# Tuning a minibinder against a Bacillota helix-turn-helix protein

The target is a DNA-binding helix-turn-helix protein from Bacillota, possibly a single domain of it.

Target sequence: MTQMQIGSVIRKYRKECGLTQEEMAKRLGVTTPAVNKWENGNTNPDIELLAPIARLLHISLDTLLSFQEKLTDMEIETLIRQMGDKLEKEGFEKTYEWAVQITKKYQNCNMLIWQIAVMLDAGRITGACGNPEQYDEQINAWYEMVLQDENEEIQYHAADSLFGFYLRKKNMWQQKNI

The binder begins as this 67-residue design: MWRAMEETFLPLLRSEDEEIREIAAEALRRIEEETEDPVIRNIAYMFLYIYRVFSRKMRERRRRRRR

Predicted complex (target, then binder):
């Protein structure tokens, strides 16, 4: 069970890093067939390789092992309220930098990532940032990542947000703000 | 869900009429208080954030002189 999950995580994040199985094997000091066997679920990496693998793929050990730190709905709500307060007090750029760090810390919580992205869009709608297009790539990347969640409700939220983004882009960000 | 609330509320929150904006905000506050869905509660909060910013900007426009 856990073996199958580790292999899928390795394959997903190896591809996101742009690494071939051969490149990954070379960096870890293992054989290419060993990486292939991990990804297919035939064997697990030795326990001593787990931290090096996580570091190479730029993910936490919890992510690699599919042990997701689940934020409660209350914890997510608290973070979103902190984010709104930050937008009003510290401005869009500092809040965006904070959002990047939070999404890295909780990279397994797509419900949080989606709501962070939506809250930044709320800030863009109000004109809180000087150049909203500057953030298109990152915010869309968060929506695209959440769209890959296996939970269809979460997928729906991401798809809904992406559709809204393209509608706003078609109508141009410079449409009248207040 | 976001889009549906955006289509309903954003035009109201952008109104130059303060009473219209307040009616929308009251509906959003009631949704935030009464919903059992934490996602809907946070979305309502996000539109209330938009309300606060737009209302501030509208008050500043009415008070501002060109000089």
């Amino acid at each position: 069970m856990t073996q199958m999950q580790i292999g899928s995580v390795i394959r997903k994040y190896r591809k996101e890093c742009g690494l071939t199985q051969e490149e990954m094997a070379k960096r870890l000091g293992v054989t290419t067939p060993a990486v292939n066997k991990w990804e297919n679920g035939n064997t697990n990496p030795d326990i001593e390789l787990l931290a090096p693998i996580a570091r190479l793929l730029h993910i936490s050990l919890d992510t690699l092992l599919s042990f997701q730190e689940k934020l409660t709905d209350m914890e997510i709500e608290t973070l979103i309220r902190q984010m709104g307060d930050k937008l009003e007090k510290e401005g869009f750029e500092k809040t965006y930098e904070w959002a990047v760090q939070i999404t890295k810390k909780y990279q397994n919580c797509n419900m949080l990532i989606w709501q962070i992205a939506v809250m930044l869009d709320a800030g863009r709608i109000t004109g809180a940032c000087g150049n909203p297009e500057q953030y298109d790539e990152q915010i869309n990347a968060w929506y695209e990542m959440v769209l890959q969640d296996e939970n269809e409700e979460i997928q729906y939220h991401a798809a809904d947000s992406l559709f809204g983004f393209y509608l706003r882009k078609k109508n141009m960000w410079q449409q009248k703000n207040i | 869900m976001w889009r549906a609330m955006e289509e309903t509320f954003l035009p109201l929150l952008r109104s130059e009429d303060e009473e219209i904006r307040e009616i929308a905000a009251e509906a959003l506050r009631r949704i935030e208080e009464e919903t059992e869905d934490p996602v809907i509660r946070n979305i309502a909060y996000m539109f209330l954030y938009i309300y606060r910013v737009f209302s501030r900007k509208m008050r500043e426009r009415r008070r501002r002189r060109r000089r």

The site is mostly helical. The target's W114, V118, M119, A122, I125 and T126 form a largely nonpolar middle. On one flank, its I80, G84 and L87 lie among the charged E77, R81 and E88; on the other are D160, F163 and R168. The binder lays helix 3 across the middle and the first flank, and reaches the second with helix 1.

All structures and binding effects here are computed, and none has been tested by experiment. Each candidate makes one or more swaps in the incumbent, the best design so far. Swaps always refer to binder residues.

## Candidate 1: R61N

Q: R61, late in helix 3, has no lasting contact with the target. What does asparagine do here?

A: It is predicted to weaken binding, so the starting design stays. N61 makes no lasting contact either. Elsewhere, some packing is gained, but binder W2 loses its backbone hydrogen bond to target D160, and binder Y49 loses target A122 and G123. Asparagine's low preference for helices may act indirectly.

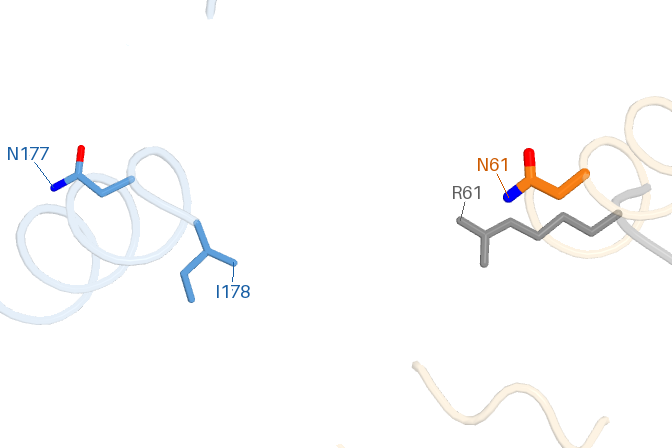
R61N near target N177 and I178, with the old side chain gray, the new one orange and target residues blue. In every panel, a dashed line is a polar contact in that particular model; the text counts only contacts that most of the models share.

## Candidate 2: L12P + Y45F + V53A

Q: L12 in helix 1 has no regular target partner. In helix 3, Y45 rests against target I80, R81, G84 and M119, and V53 against T126. How does replacing all three fare?

A: The set is predicted to weaken binding greatly and is dropped. No reliable placement on the target emerges. Proline could disrupt helix 1 and alanine offers less packing surface, but neither effect is isolated.

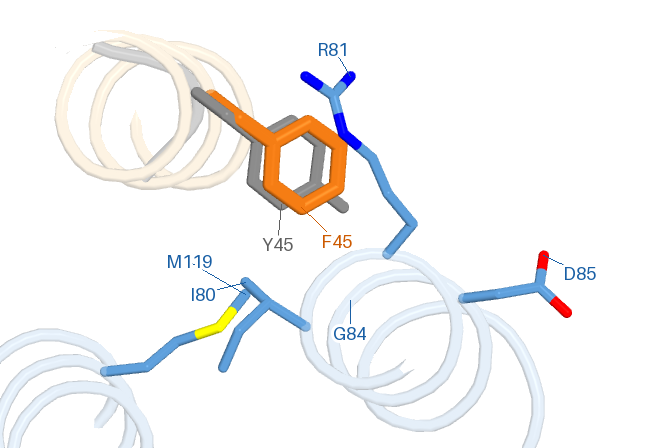
Y45F beside target I80, R81, G84 and M119.

## Candidate 3: Y45R + K57F + R61K

Q: Y45 covers the patch around target I80, K57 hydrogen-bonds to the backbone of target T126, and R61 has no fixed partner. What follows from these helix 3 swaps?

A: They are predicted to weaken binding sharply, and the incumbent stands. The bound arrangement is too uncertain to read. Plausible costs include placing a charge beside target R81 and losing the lysine's hydrogen bond.

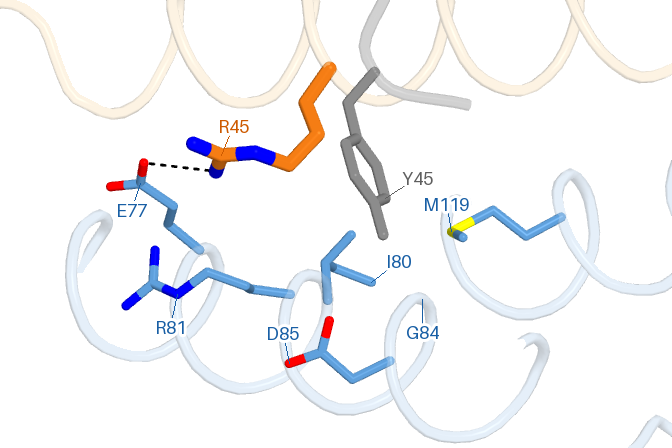
Y45R among target E77, I80, R81 and M119.

## Candidate 4: Y49R

Q: Y49, midway along helix 3, nestles against target L87, E88, M119, A122 and G123. What happens with arginine?

A: The swap is predicted to weaken binding and is not kept. R49 forms salt bridges with target D85 and E88 and a hydrogen bond to the G84 backbone, but leaves the tyrosine's nonpolar partners. The binder shifts, and its first three residues lose their backbone hydrogen bonds to target D160. The new charge pairs apparently cannot repay those losses.

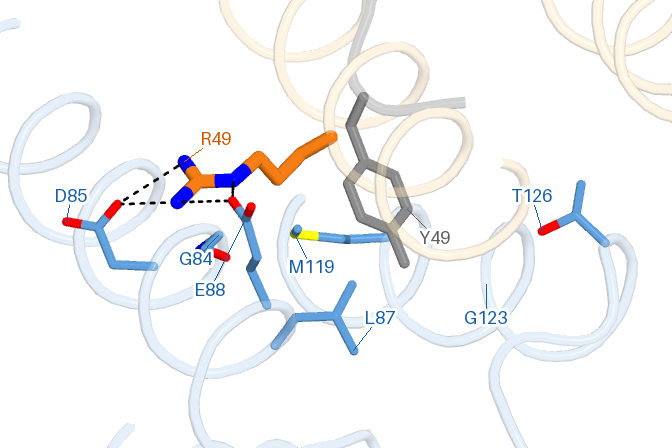
Y49R with target G84, D85, L87, E88 and M119.

## Candidate 5: M1K + L13E + R56N

Q: The backbone of M1 hydrogen-bonds to target D160, L13 in helix 1 has no stable contact, and R56 in helix 3 pairs with target E88. What does redistributing charge do?

A: It is predicted to weaken binding, leaving the incumbent in place. E13 gains a salt bridge to target R168, while K1 and N56 find no lasting partners. The binder moves, and its W2 loses target V118 and D160. Disturbing the N-terminal contacts probably outweighs the new bridge.

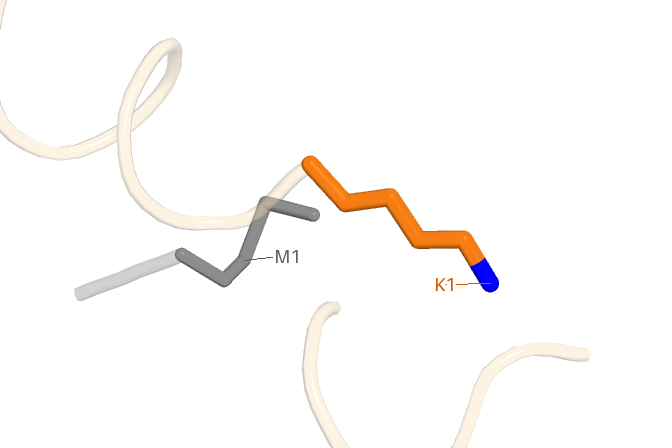
M1K, with the old binder laid onto the new pose and no target residue near enough to draw.

## Candidate 6: M1Q + R3I + N42H

Q: M1 and R3 both hydrogen-bond to target D160 through their backbones, and R3 adds a salt bridge to it and packing against F163 and G164. N42 in helix 3 touches target E77 and hydrogen-bonds to Q115. How do the replacements compare?

A: Together they are predicted to weaken binding severely and are discarded. There is no dependable model of the complex. Histidine may fit poorly where the smaller asparagine met Q115, though any of the swaps could contribute.

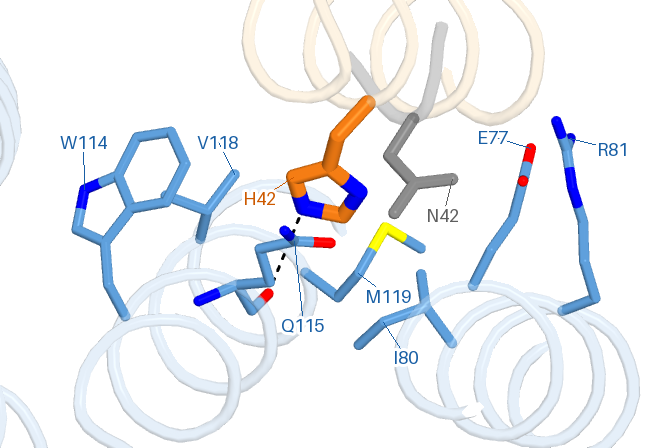
N42H near target E77, I80, W114 and Q115.

## Candidate 7: N42Q + Y45L + F54M

Q: Along helix 3, N42 meets target E77 and Q115, Y45 covers target I80 and its neighbors, and F54 touches target T126. What results from these changes in shape?

A: This candidate is predicted to weaken binding greatly, so the incumbent remains. Its position on the target is unresolved. A longer amide might misplace the Q115 hydrogen bond, and removing two aromatic rings might loosen the packing.

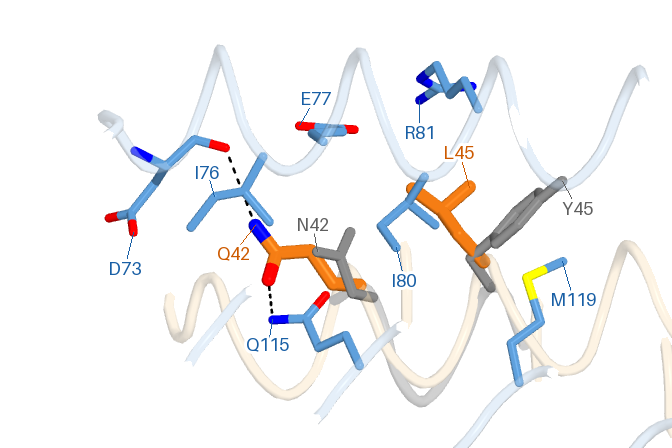
N42Q + Y45L facing target E77, I80, R81, Q115 and M119.

## Candidate 8: L10W + P38Y + I50H

Q: L10 in helix 1 contacts target I125. In helix 3, P38 contacts target D73, and I50 lies against target A122 and T126. What do three aromatic side chains do?

A: They are predicted to weaken binding by a wide margin and are left behind. No trustworthy docking results. Crowding is one possible cause, and a polar histidine on a largely nonpolar patch is another.

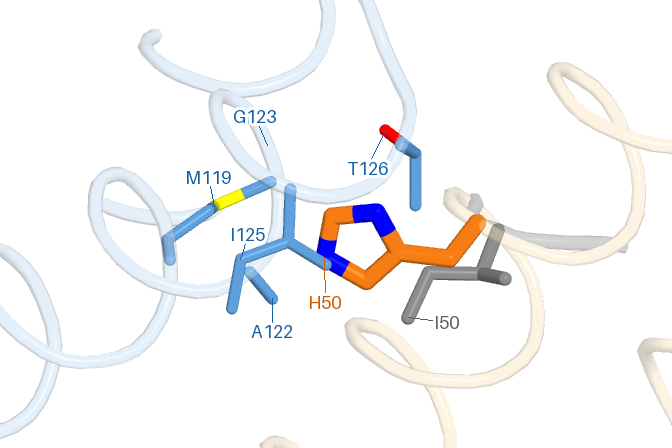
I50H beside target A122, I125 and T126.

## Candidate 9: E26R + Y45F + M58A

Q: E26 in helix 2 and M58 in helix 3 lack persistent target contacts, while Y45 touches target I80, R81, G84 and M119. What is the combined effect?

A: Predicted binding is about unchanged, and the incumbent is retained. F45 keeps the same partners, suggesting that the hydroxyl is dispensable. R26 and A58 gain no lasting contacts, and binder R56 loses its salt bridge to target E88.

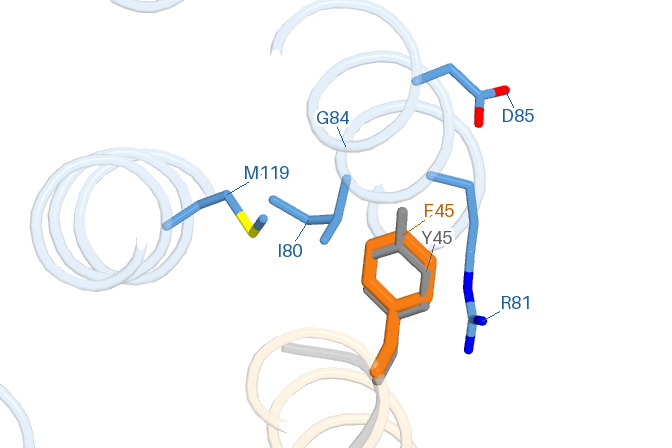
Y45F against target I80, R81, G84 and M119.

## Candidate 10: V53W

Q: V53 in helix 3 leans on target T126. How does the much larger tryptophan fare?

A: It is predicted to weaken binding drastically and is rejected. W53 still reaches only T126, while binder F54 loses that residue and binder Y49 loses target A122 and G123. The extra bulk seems to pry its neighbors off the surface.

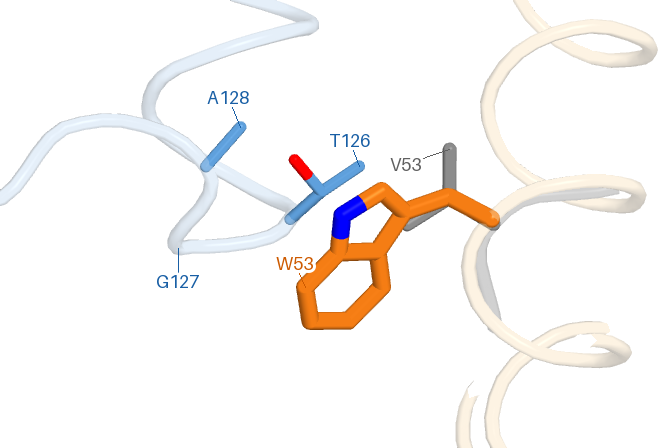
V53W next to target T126, G127 and A128.

## Candidate 11: M58A

Q: M58, late in helix 3, has no consistent target partner. What does alanine do on its own?

A: M58A is predicted to strengthen binding, and this design becomes the incumbent. A58 has no consistent partner either, so its contacts do not explain the gain. Alanine may favor the helix, a benefit perhaps offset by the accompanying swaps in candidate 9.

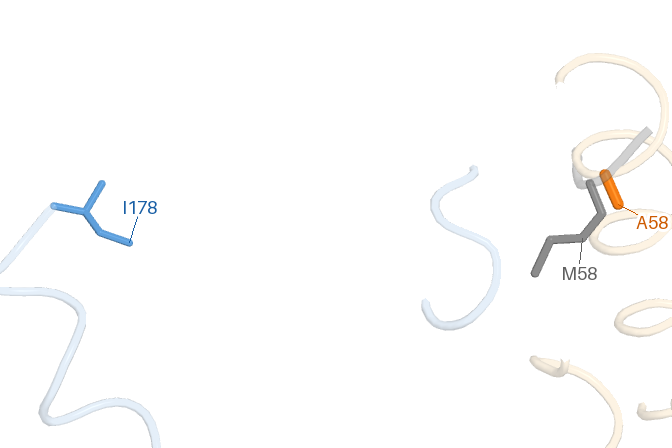
M58A with target I178.

## Candidate 12: V39Y

Q: In the incumbent, now carrying M58A, V39 near the start of helix 3 touches target M111 and W114. What does tyrosine bring?

A: This swap is predicted to weaken binding greatly, so valine stays. Y39 keeps W114 but trades M111 for target H157. Farther along, binder R41 and N42 gain packing, while Y49 loses target T126. The larger ring may alter how the whole helix sits.

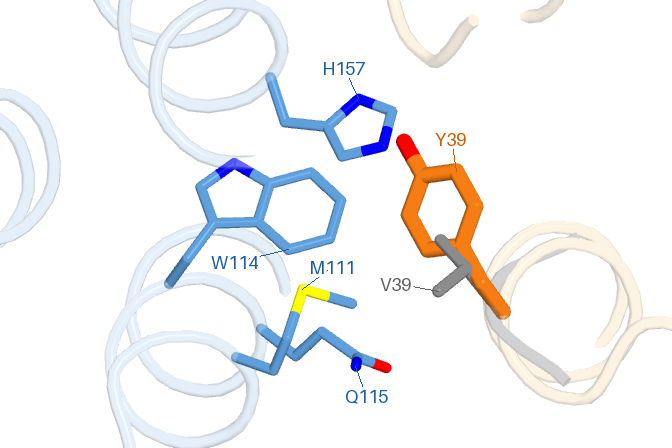
V39Y among target M111, W114, Q115 and H157.

## Candidate 13: Y49R

Q: With M58A present, Y49 touches target T126 as well as L87, E88, M119, A122 and G123. How does arginine do in this setting?

A: Here it is predicted to weaken binding sharply, and tyrosine is retained. R49 again bridges to target D85 and E88. The binder shifts, losing the backbone bonds from its M1 and R3 to target D160. Both attempts suggest that this spot needs the ring's packing more than charge pairing.

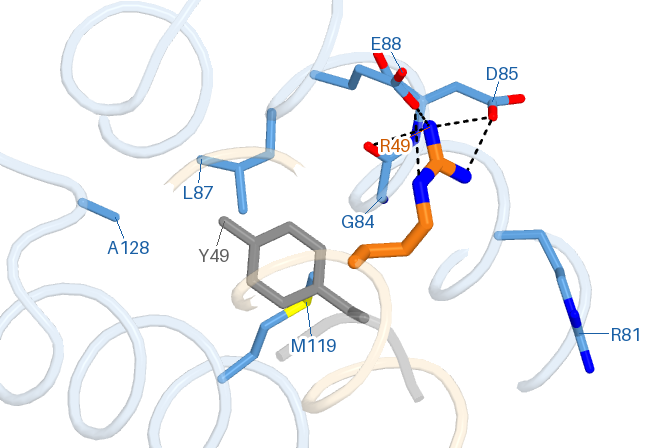
Y49R near target G84, D85, L87, E88 and M119.

## Candidate 14: W2F

Q: W2 opens helix 1, resting on target V118 and making a backbone hydrogen bond to D160. What changes with a smaller ring?

A: Binding is predicted to stay much the same, and the swap is not adopted. F2 keeps V118 and adds target I125, but binder positions 2 and 3 lose their backbone bonds to D160, and some helix 3 packing goes too. The gains and losses may roughly cancel.

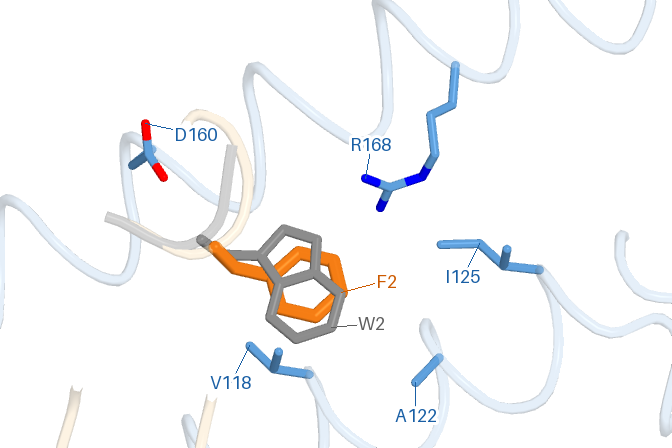
W2F with target V118, I125 and D160.

## Candidate 15: R3L + Y49K + F54Y

Q: R3 engages target D160 and F163, Y49 sits between target L87 and M119, and F54 touches target T126. What does this combination do?

A: It is predicted to weaken binding severely, so the incumbent holds. L3 keeps F163 and the backbone bond to D160 but loses the salt bridge, and Y54 keeps T126. K49 pairs with target D85 and E88 and still reaches M119, yet gives up L87, A122, G123 and T126. The resemblance to Y49R makes lysine a suspect, though it is not tested alone.

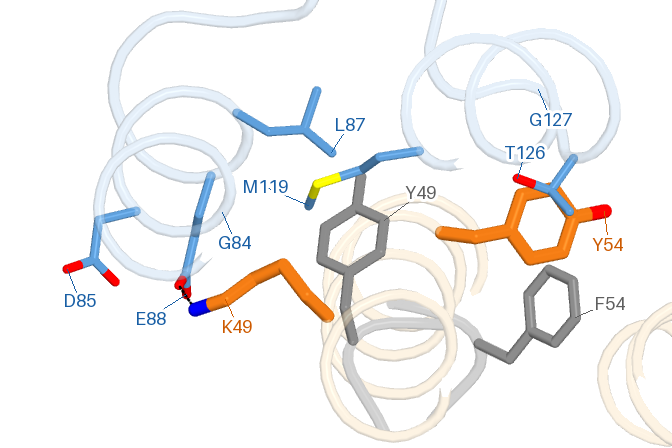
Y49K + F54Y beside target D85, E88, M119 and T126.

## Candidate 16: I40A + I43V + I50M

Q: Of these helix 3 isoleucines, I40 has no sustained contact, I43 grazes target W114, and I50 lies on target A122, I125 and T126. How do other nonpolar residues compare?

A: The trio is predicted to strengthen binding and joins M58A in the incumbent. Each position keeps its contact pattern, and binder Y49 loses target T126, so the contacts offer no clear explanation. Flexible methionine may fit its patch better, but the credit belongs to the set.

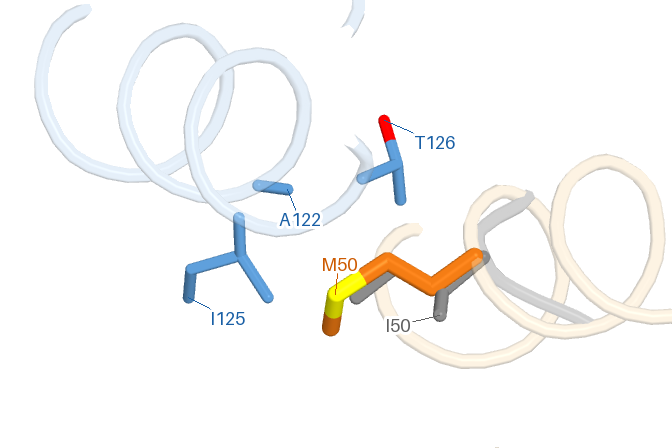
I50M against target A122, I125 and T126.

## Candidate 17: Y45F

Q: Y45 now lies against target I80, R81 and G84 and hydrogen-bonds to the R81 backbone. What does removing just its hydroxyl do?

A: It leaves predicted binding essentially level, and the incumbent keeps tyrosine. F45 loses the hydrogen bond but preserves the packing, so the ring appears to do the work.

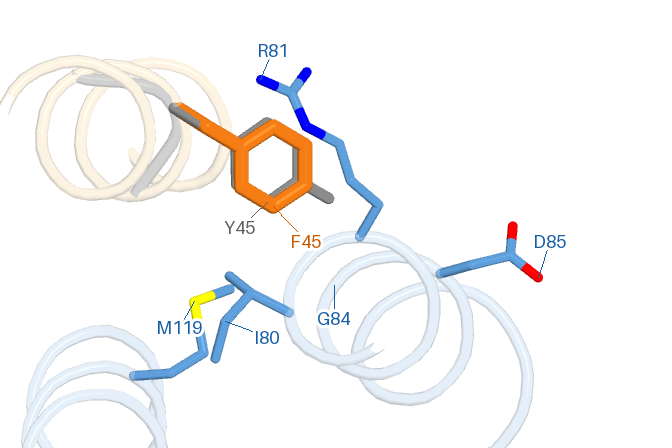
Y45F alongside target I80, R81 and G84.

## Candidate 18: R3L + A27E + Y45F

Q: R3 touches target D160, F163 and G164, with a salt bridge and a backbone hydrogen bond to D160. A27 in helix 2 has no regular partner, and Y45 meets target I80, R81 and G84. What happens when all three change?

A: These swaps are predicted to strengthen binding and are carried forward. L3 gives up the salt bridge but retains the backbone bond and F163. F45 keeps its packing, and E27 has no lasting contact. Since Y45F alone is neutral, the gain probably involves R3L or A27E, though the contacts do not settle why.

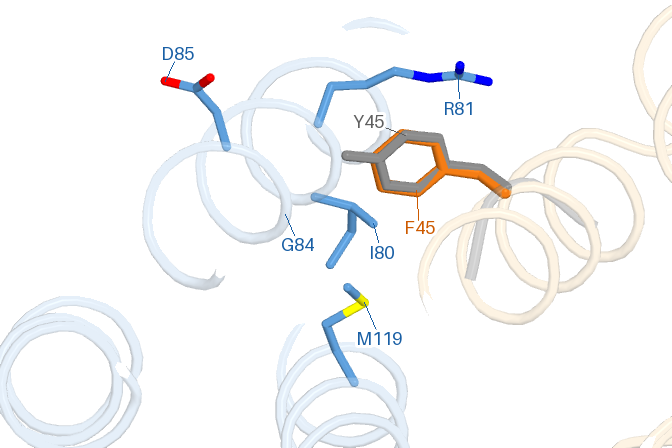
Y45F with target I80, R81, G84 and M119.

## The resulting design

Candidate 18 is the overall best, carrying R3L + A27E + I40A + I43V + Y45F + I50M + M58A. Together these are predicted to strengthen binding greatly over the start, with a confidently modeled interface.

Final sequence: MWLAMEETFLPLLRSEDEEIREIAAEELRRIEEETEDPVARNVAFMFLYMYRVFSRKARERRRRRRR

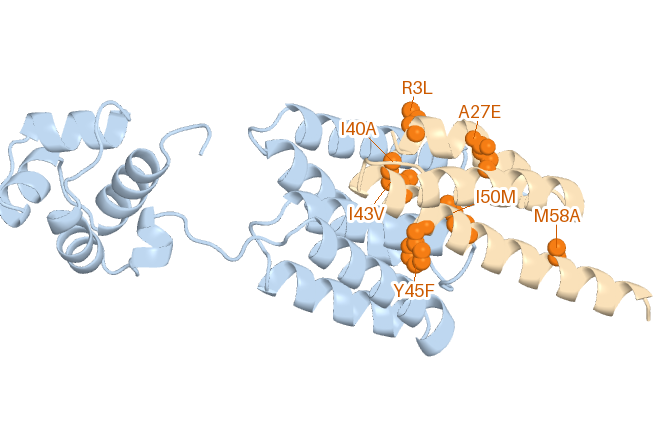
The whole final complex, with the target pale blue, the binder pale orange and side chains that differ from the start as orange spheres.

## What this target wants from a binder

The predictions favor a helix with a closely fitted nonpolar face. Binder position 45 suits phenylalanine or tyrosine over target I80, R81 and G84. Position 49 favors tyrosine against target L87, M119, A122 and G123. Methionines at binder positions 46 and 50 cover the middle of the site, with compact valines at 39 and 53.

At the binder's N-terminus, the favored design offers backbone hydrogen bonds to target D160, an aromatic residue at position 2 for target V118, and leucine at position 3 for target F163. It also retains polar links from binder N42 to target Q115 and from binder K57 to the target T126 backbone. Binder E6, E32, R41 and R52 pair with target R168, R81, E77 and E88, respectively, although none of these side-chain links is tested alone.

The predictions argue against large rings at binder positions 39 and 53, and against trading the ring at 49 for a positive charge, even when salt bridges result. They also reward attention to positions outside the interface, preferring alanine to methionine at 58 and arginine to asparagine at 61.